Mutating a minibinder against a Clostridium PilZ protein

The binder covered a patch of strands and loops on the type IV pilus assembly protein PilZ from Clostridium. On this surface, leucine, isoleucine and proline side chains lay among threonines and asparagines, with several positively charged lysines nearby. All structures and outcomes here came from computation, with no assay behind them.

The target sequence, which may be one domain of the protein: MDTREEIELINKRKFFRVYLKKPICTETSIVQLNGKSVKTHATSICVNDIGIGGLRFSSKLKLPIGDNIIYEFKLKLLHKRYSFRGSIVWKSEKENDEIAYGVHFQMDNKDIPGYFTVFNDLALIIKRRSQHHGCSFCDFKTCPNIPL

The starting minibinder, 77 residues long: QSFDYRRYFREQLRRAARSGNSEALYEVLERGGGDLLSEEELEQISALAYFIDPDNADEFIDAIAEYIEDIAERKNQ

A model of the two together, with the target as the first chain:
Amino acid sequence: MDTREEIELINKRKFFRVYLKKPICTETSIVQLNGKSVKTHATSICVNDIGIGGLRFSSKLKLPIGDNIIYEFKLKLLHKRYSFRGSIVWKSEKENDEIAYGVHFQMDNKDIPGYFTVFNDLALIIKRRSQHHGCSFCDFKTCPNIPL
Amino acid sequence: QSFDYRRYFREQLRRAARSGNSEALYEVLERGGGDLLSEEELEQISALAYFIDPDNADEFIDAIAEYIEDIAERKNQ
């Protein structure tokens, strides 16, 4: 496989995103600070899209950003629980004290095909507007950090 | 024996962190940091208070203190 073709295939998979009309409630905690592994309190956030390259979420929390702060994101997709690690690489302040955050995942290339299948299956289910697809959608009663 | 500022600072940091109050942590960092931390660094580090688990706080607080010390070493050039 020629190097240009390999890079284009990887990029194509890394740019694939599933956009969620109903956000998925996701637990996040800090698992590494400045290269040191840590155990921290988990909190809830609302994921608006997700893919191989990362996710985007909204929160009223003023969260620390930077590549020296590694978050873990735990969510339920299609009846299974998944864990992703990544850093927040940008934020954008919105109306009503809402903040949008962009996350870049630390993902091993060997895992990409399996996760691509998961996200593709999720996208198909969302396209059908299924009421029951084994995901933990945000419940505003149990997720206090969801924007009003 | 000399006053151990580093131990005193960590004790103040631990007290503020256990409160879970990022404002309290910001005040400790500002008093103890002086010119050590920029305003942006103060805000970022104080926000870490939200993630402190009261039942597992010491390891994370030590990680925060080490991070601040690393920042200080880089700036002492």

The binder met the target mainly through its third and fourth helices and the loop between them. Helix 3 lay against target residues including Ile30, Thr43, Leu61 and Pro64, while helix 4 ran past the target's Leu33, Asn34, Lys36 and Val38. Every mutation was made in the binder, and each design was built from and compared with the baseline, meaning the best design up to that point.

The first design carried Q44E in helix 3, where Gln44 had rested on target Pro64 and hydrogen-bonded to the backbone of target Ile65. The mutation was predicted to strengthen binding, and this design became the baseline. Glu44 stayed on Pro64 and exchanged the hydrogen bond for a salt bridge with target Lys91, while binder Glu43 gained one with target Lys62. Glutamate is nearly the same shape as glutamine, so the benefit probably came from placing a negative charge near a lysine.

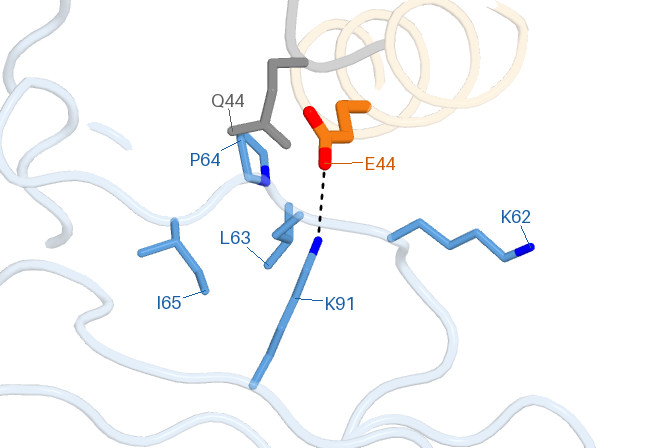
Q44E beside target Pro64, Ile65 and Lys91, with the old side chain gray, the new one orange and the target's residues blue. Only one of the repeated predictions is pictured each time, with dashes for its possible hydrogen bonds; the text counts only contacts that most of the models share.

Next came F51Y with D53E. Phe51, in helix 3, had nestled among target Thr28, Ser29, Ile30, Thr40 and Thr43, its backbone hydrogen-bonded to that of target His41. Asp53, in the loop, had touched target Thr40 and His41. Predicted affinity fell sharply. Tyr51 kept the ring's contacts, but Glu53 no longer reached Thr40, and binder Tyr50 lost target Thr43. The longer acid may have fitted the loop poorly, although this design could not separate the two mutations.

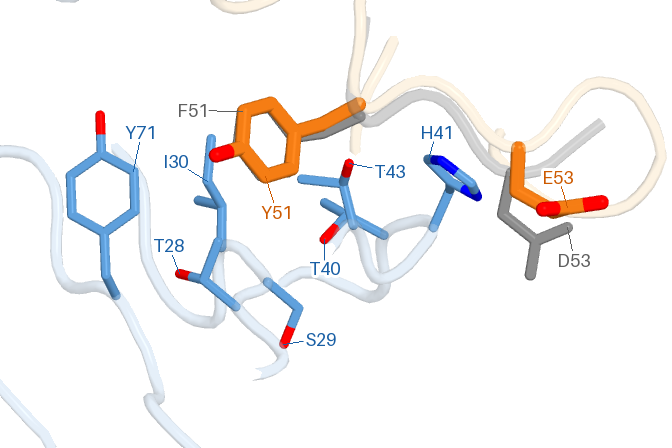
F51Y and D53E with target Ile30, Thr40, His41 and Thr43.

F51H changed the same ring and was paired with E59D in helix 4, where Glu59 had only grazed target Ser37 and Val38. The pair was computed to be strongly unfavorable. His51 retained the backbone bond and added a hydrogen bond to the backbone of target His41, but lost target Ser29 and Thr40. Asp59 remained peripheral. A smaller, more polar ring probably filled the site less well, and an extra hydrogen bond need not repay lost packing.

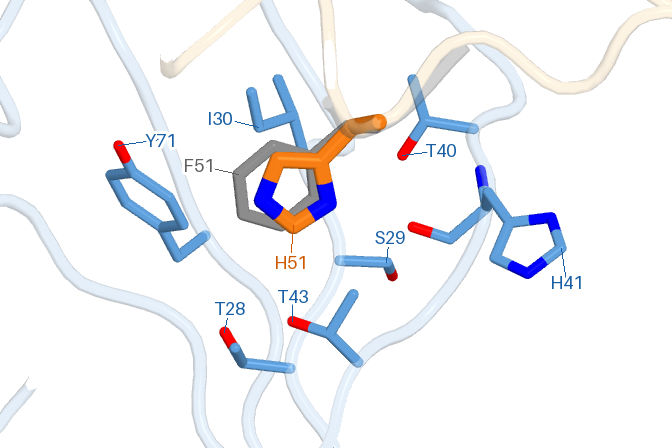
F51H among target Thr28, Ser29, Ile30, Thr40 and His41.

Another design combined F51L, at that threonine-lined site, with E43K, which reversed the charge of the helix 3 glutamate paired with target Lys62. It was predicted to destabilize the complex severely, and the binder could not be placed reliably. Repulsion between lysines and loss of the flat aromatic ring were both plausible causes.

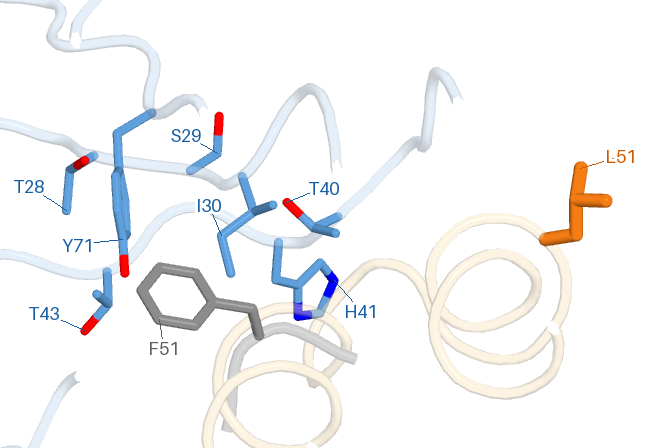
F51L laid onto the earlier design's pose, near target Ile30, Thr40 and Thr43.

A49V altered a helix 3 alanine that had no consistent contact with the target. Predicted affinity fell. Val49 made no lasting contact either, but its neighbors shifted: binder Ala47 lost target Lys62 and Leu63, and binder Leu48 lost target Ile69, while other contacts formed, including a salt bridge from binder Glu40 to target Lys91. Valine branches close to the backbone and suits helices less well than alanine, so it may have disturbed how helix 3 sat.

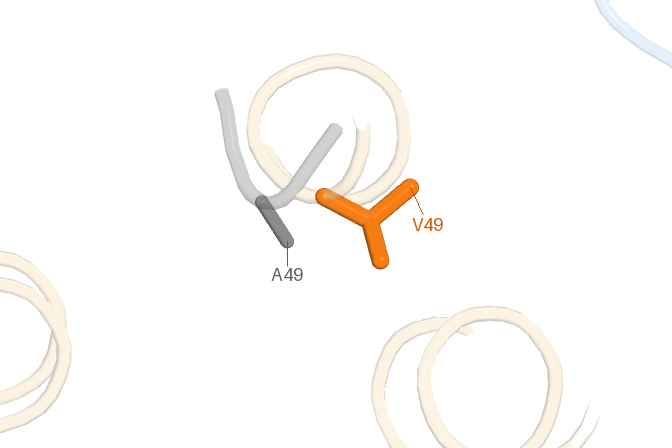
A49V, with no target residue close enough to be drawn.

A47P and E66R were made together. Ala47, in helix 3, had lain against target Leu61, Lys62 and Leu63, and Glu66, in helix 4, had brushed target Lys36. Binding was predicted to weaken greatly, and no dependable arrangement of the complex emerged. Proline lacks the backbone hydrogen that helical bonding needs, and arginine would bring positive charge toward a lysine, so either could have been responsible.

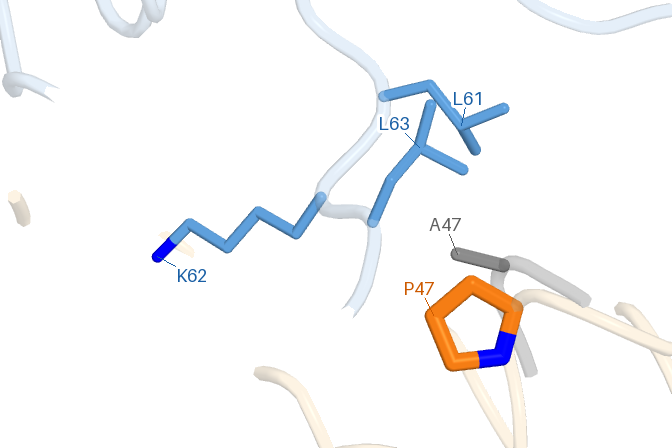
A47P beside target Leu61, Lys62 and Leu63.

Within helix 4, A63I replaced an alanine that touched target Leu33, and E66P replaced the glutamate near target Lys36. The computed effect was highly unfavorable, with the binder's position left uncertain. The proline may have broken the helix, or the isoleucine may have been too bulky for the space beside Leu33.

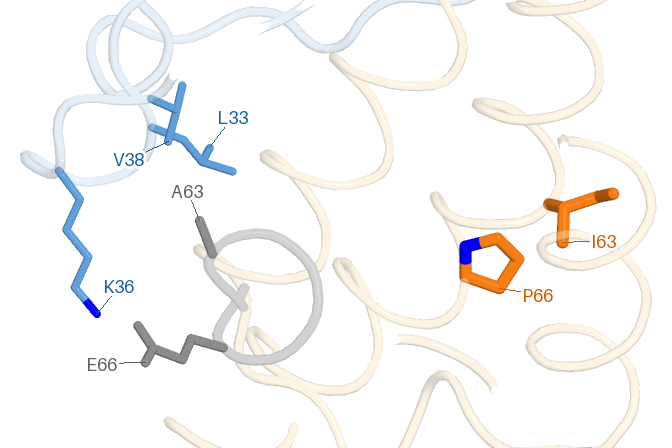
A63I and E66P laid onto the earlier design's pose, with target Leu33, Lys36 and Val38.

The following design introduced Q1M and Y50M. Gln1, at the start of the chain, had made no regular contact with the target, whereas Tyr50 in helix 3 had leaned on target Thr43 and Leu61. Predicted affinity rose, and both methionines entered the baseline. Met1 stayed off the interface, Met50 only skimmed Leu61, and binder Tyr67 regained a contact with target Leu33 that the starting design had made. These contacts did not readily explain the gain.

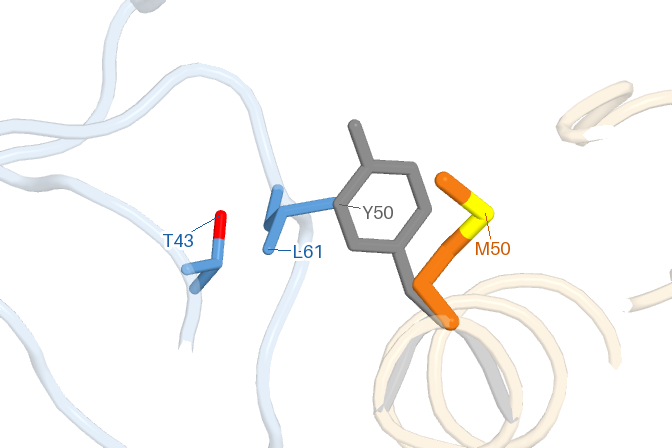
Y50M next to target Thr43 and Leu61.

M50P then replaced that methionine near target Leu61, alongside F60Y in helix 4, where Phe60 had covered target Ile30, Leu33, Val38 and Thr40. The complex was predicted to be much less stable. Pro50 pressed against Leu61, Tyr60 lost Leu33, and binder Leu48 lost target Ile69. Distortion of helix 3 by proline was a likely cause, though the tyrosine's share could not be judged from this pair alone.

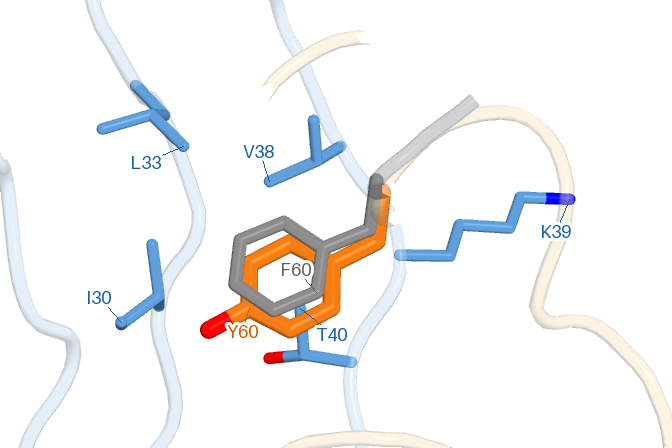
F60Y against target Ile30, Leu33, Val38 and Thr40.

Y67N exchanged the helix 4 tyrosine lying on target Leu33 for a small polar residue. This was predicted to weaken binding. Asn67 formed a hydrogen bond with target Asn34 but left Leu33. As with histidine at binder position 51, a new polar bond apparently did not make up for lost packing, perhaps because polar groups must give up bonds to water before pairing.

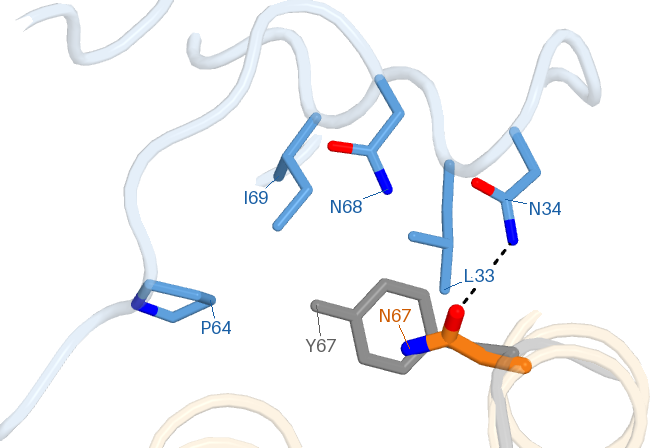
Y67N near target Leu33, Asn34, Asn68 and Ile69.

Two conservative mutations followed, I52V and I64L. Ile52 in the loop had made only glancing contact with target His41, as had Ile64 in helix 4 with target Leu33. Together they were predicted to stabilize the complex, and both were carried into the baseline. Val52 remained marginal, but Leu64 settled onto Leu33, and binder Tyr67 gained target Asn34 and Ile69, although binder Ala47 lost target Leu63. Leucine branches farther from the backbone than isoleucine and may have seated helix 4 more snugly, but a contribution from Val52 could not be excluded.

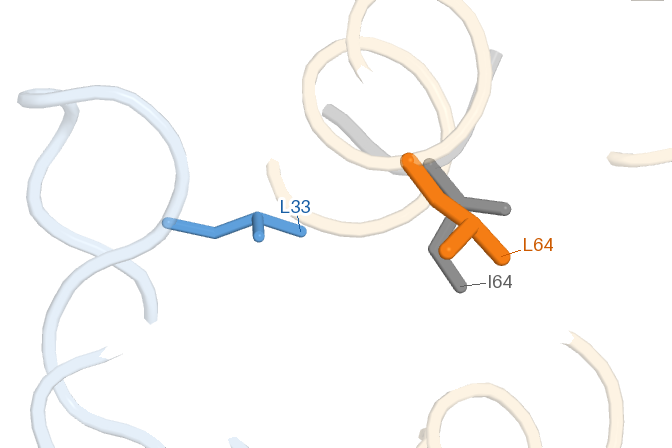
I64L beside target Leu33.

F51S and F60M changed two aromatic residues at once. Phe51 had occupied its site around target Ile30 and Thr43, by now also reaching target Leu61, and Phe60 had spanned target Ile30, Leu33, Val38 and Thr40. Predicted affinity dropped steeply, and the modelled complex was too uncertain to give contacts. Removing both rings probably stripped away much of the nonpolar center of the interface.

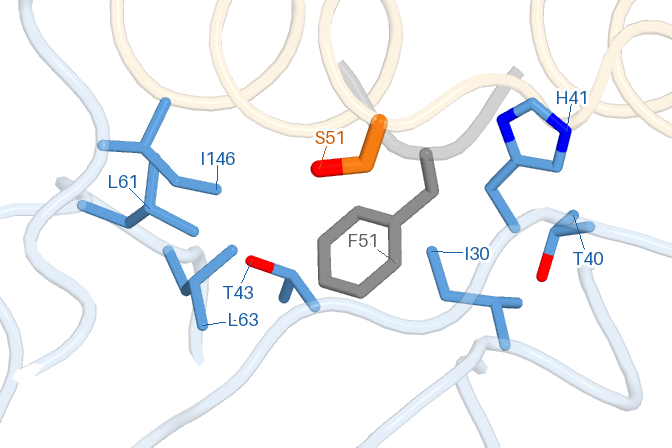
F51S laid onto the earlier design's pose, with target Ile30, Thr40, Thr43 and Leu61.

F60Y was then made alone, adding a hydroxyl to the ring over target Ile30, Leu33, Val38 and Thr40. Predicted binding was essentially unchanged, and the baseline kept Phe60. Tyr60 touched the same residues, while binder Tyr67 lost target Asn34. The site appeared to accept either ring, which pointed toward proline as the main problem in the earlier pairing with M50P.

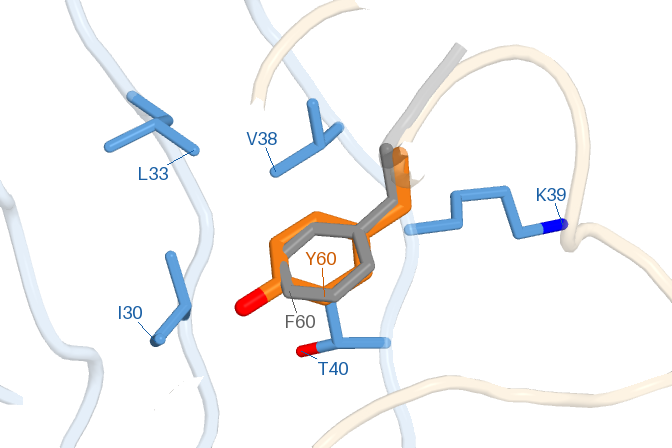
F60Y with target Ile30, Leu33, Val38, Lys39 and Thr40.

In the next design, E44I replaced the glutamate that touched target Pro64 and paired with target Lys91, and N56W replaced a loop asparagine resting on target Lys39. The combination was computed to be unfavorable. Ile44 kept Pro64 and Trp56 kept Lys39, but the salt bridge disappeared, as did a hydrogen bond from binder Asp53 to target His41. Losing these polar interactions was the likely cost, and the large tryptophan found no new partner to offset it.

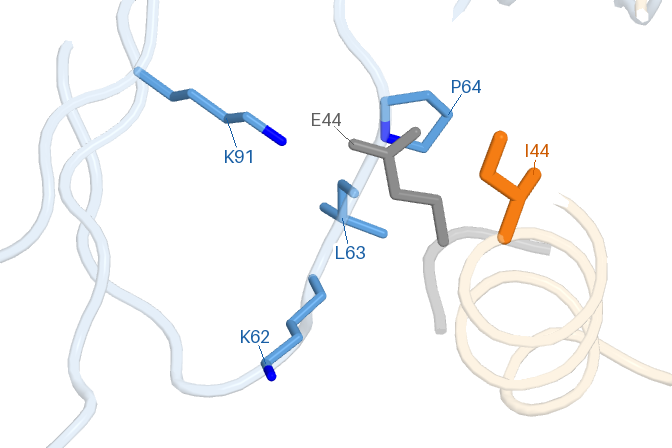
E44I near target Lys62, Pro64 and Lys91.

F51Y returned, this time with E59A. Phe51 had filled the site between target Ile30, Thr40, Thr43 and Leu61, and Glu59 had sat at the fringe of target Ser37 and Val38. Predicted affinity held about level, so neither mutation was kept. Tyr51 lost Leu61 but hydrogen-bonded to Thr43, Ala59 grazed Val38, and binder Phe60 lost target Ile30. Tyrosine thus seemed tolerable here, casting suspicion on D53E in the earlier pair, although the baseline had changed since then.

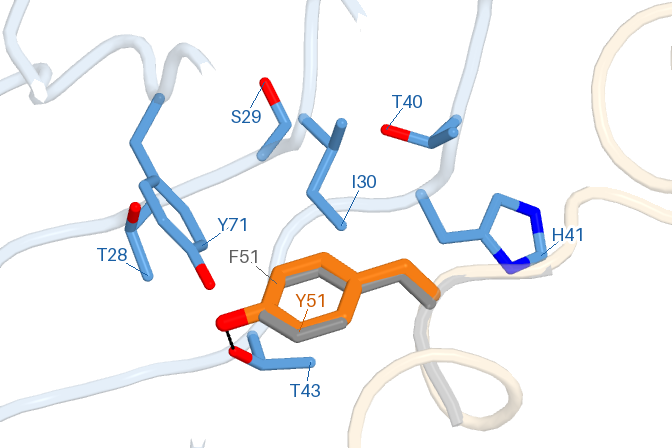
F51Y among target Thr28, Ser29, Ile30, Thr40 and Thr43.

E44M and F51S removed, respectively, the acid paired with target Lys91 and the ring set among the target's threonines. The design was predicted to bind far more weakly. Met44 touched target Pro64 without a salt bridge, and Ser51 kept only target Thr40 and the backbone bond to target His41. Binder Glu43 also parted from target Lys62, though some packing appeared elsewhere. Serine probably left the aromatic site mostly empty, compounding the loss of charge pairing.

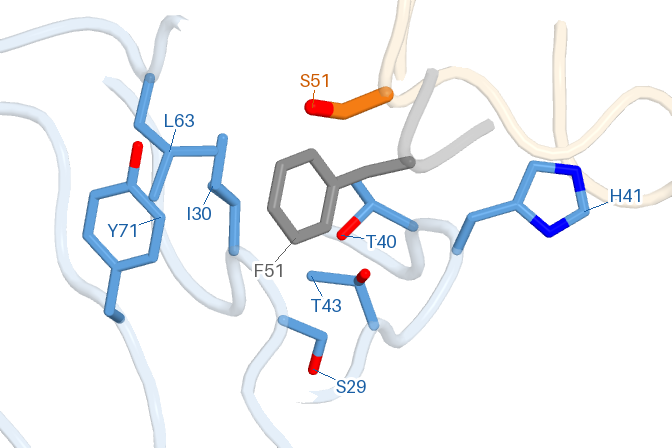
F51S with target Ser29, Ile30, Thr40, His41 and Thr43.

V52K and L64V changed the loop valine at the edge of target His41 and the leucine lying on target Leu33. They were computed to be very unfavorable. Lys52 remained marginal and Val64 scarcely reached Leu33. Binder Phe60 also lost Leu33, binder Tyr67 lost target Asn34, and binder Asp53 lost its hydrogen bond, while binder Glu40 gained a salt bridge with target Lys91. Valine may have been too short to support the packing around Leu33, and an added lysine may have suited this lysine-rich surface poorly.

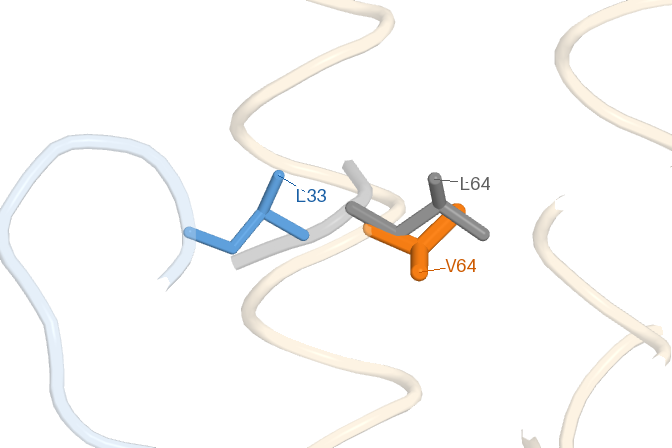
L64V next to target Leu33.

P54K was combined with E66Q. Pro54 in the loop had lightly touched target His41, and in this baseline Glu66 had formed a salt bridge with target Lys36. The predicted stability of the complex hardly moved, and the baseline stood. Lys54 had no regular target partner, and Gln66 gave up the bridge and merely brushed target Asn34. Binder Asp53 lost its hydrogen bond to His41, and binder Tyr67 slipped off Asn34. These interactions seemed to contribute little, as is common where water competes for polar groups.

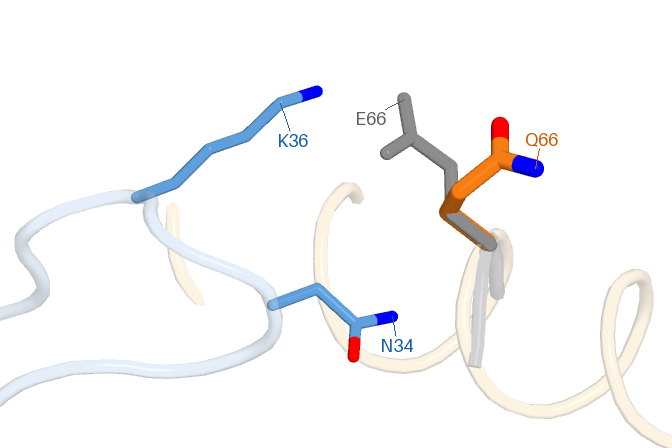
E66Q near target Asn34 and Lys36.

E44K reversed the charge facing target Lys91, while Y67F removed the hydroxyl from the tyrosine touching target Leu33, Asn34 and Ile69. Predicted affinity fell a long way. Lys44 still rested on target Pro64 but brought its positive charge close to Lys91, and Phe67 made only faint contact with target Asn34 and Asn68. Repulsion fitted the pattern of the other variants at binder position 44, though looser packing at position 67 may also have mattered.

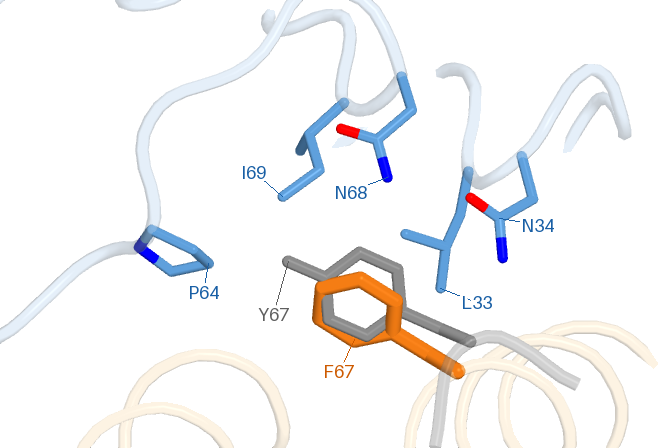
Y67F with target Leu33, Asn34, Asn68 and Ile69.

The best design overall was the baseline carrying Q1M, Q44E, Y50M, I52V and I64L. It was predicted to bind far more strongly than the starting design, and its interface was modelled with confidence.

Its sequence: MSFDYRRYFREQLRRAARSGNSEALYEVLERGGGDLLSEEELEEISALAMFVDPDNADEFIDALAEYIEDIAERKNQ

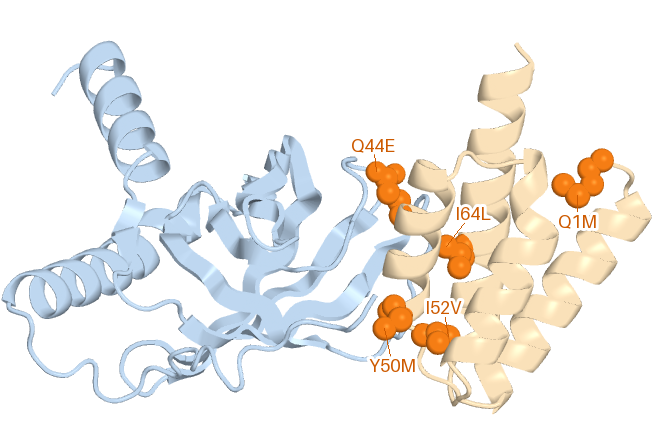
The whole final complex, with the target pale blue, the binder pale orange and the side chains that differ from the start as orange spheres.

Against this target, the predictions favored a binder with two aromatic rings at the center of the interface. Binder position 51 was best served by a large ring against target Ile30 and the surrounding threonines, and position 60 placed another across target Ile30, Leu33, Val38 and Thr40. Phenylalanine suited both, and tyrosine could be tolerated, whereas every design with histidine, leucine or serine at 51 fared much worse, always alongside a second mutation. Around target Leu33, the favored arrangement was a small Ala63, a well-fitting Leu64 and Tyr67 on the binder's helix 4.

The predictions also favored negative charge on helix 3, most clearly binder Glu44 facing target Lys91 and, less directly, binder Glu43 facing target Lys62. The salt bridge to target Lys36 appeared dispensable, and the short Asp53 was the safer choice in the binder's loop. The predictions argued against prolines within either contacting helix, positive charges opposite the target's lysines, valine at binder positions 49 and probably 64, and trading nonpolar packing for an extra hydrogen bond.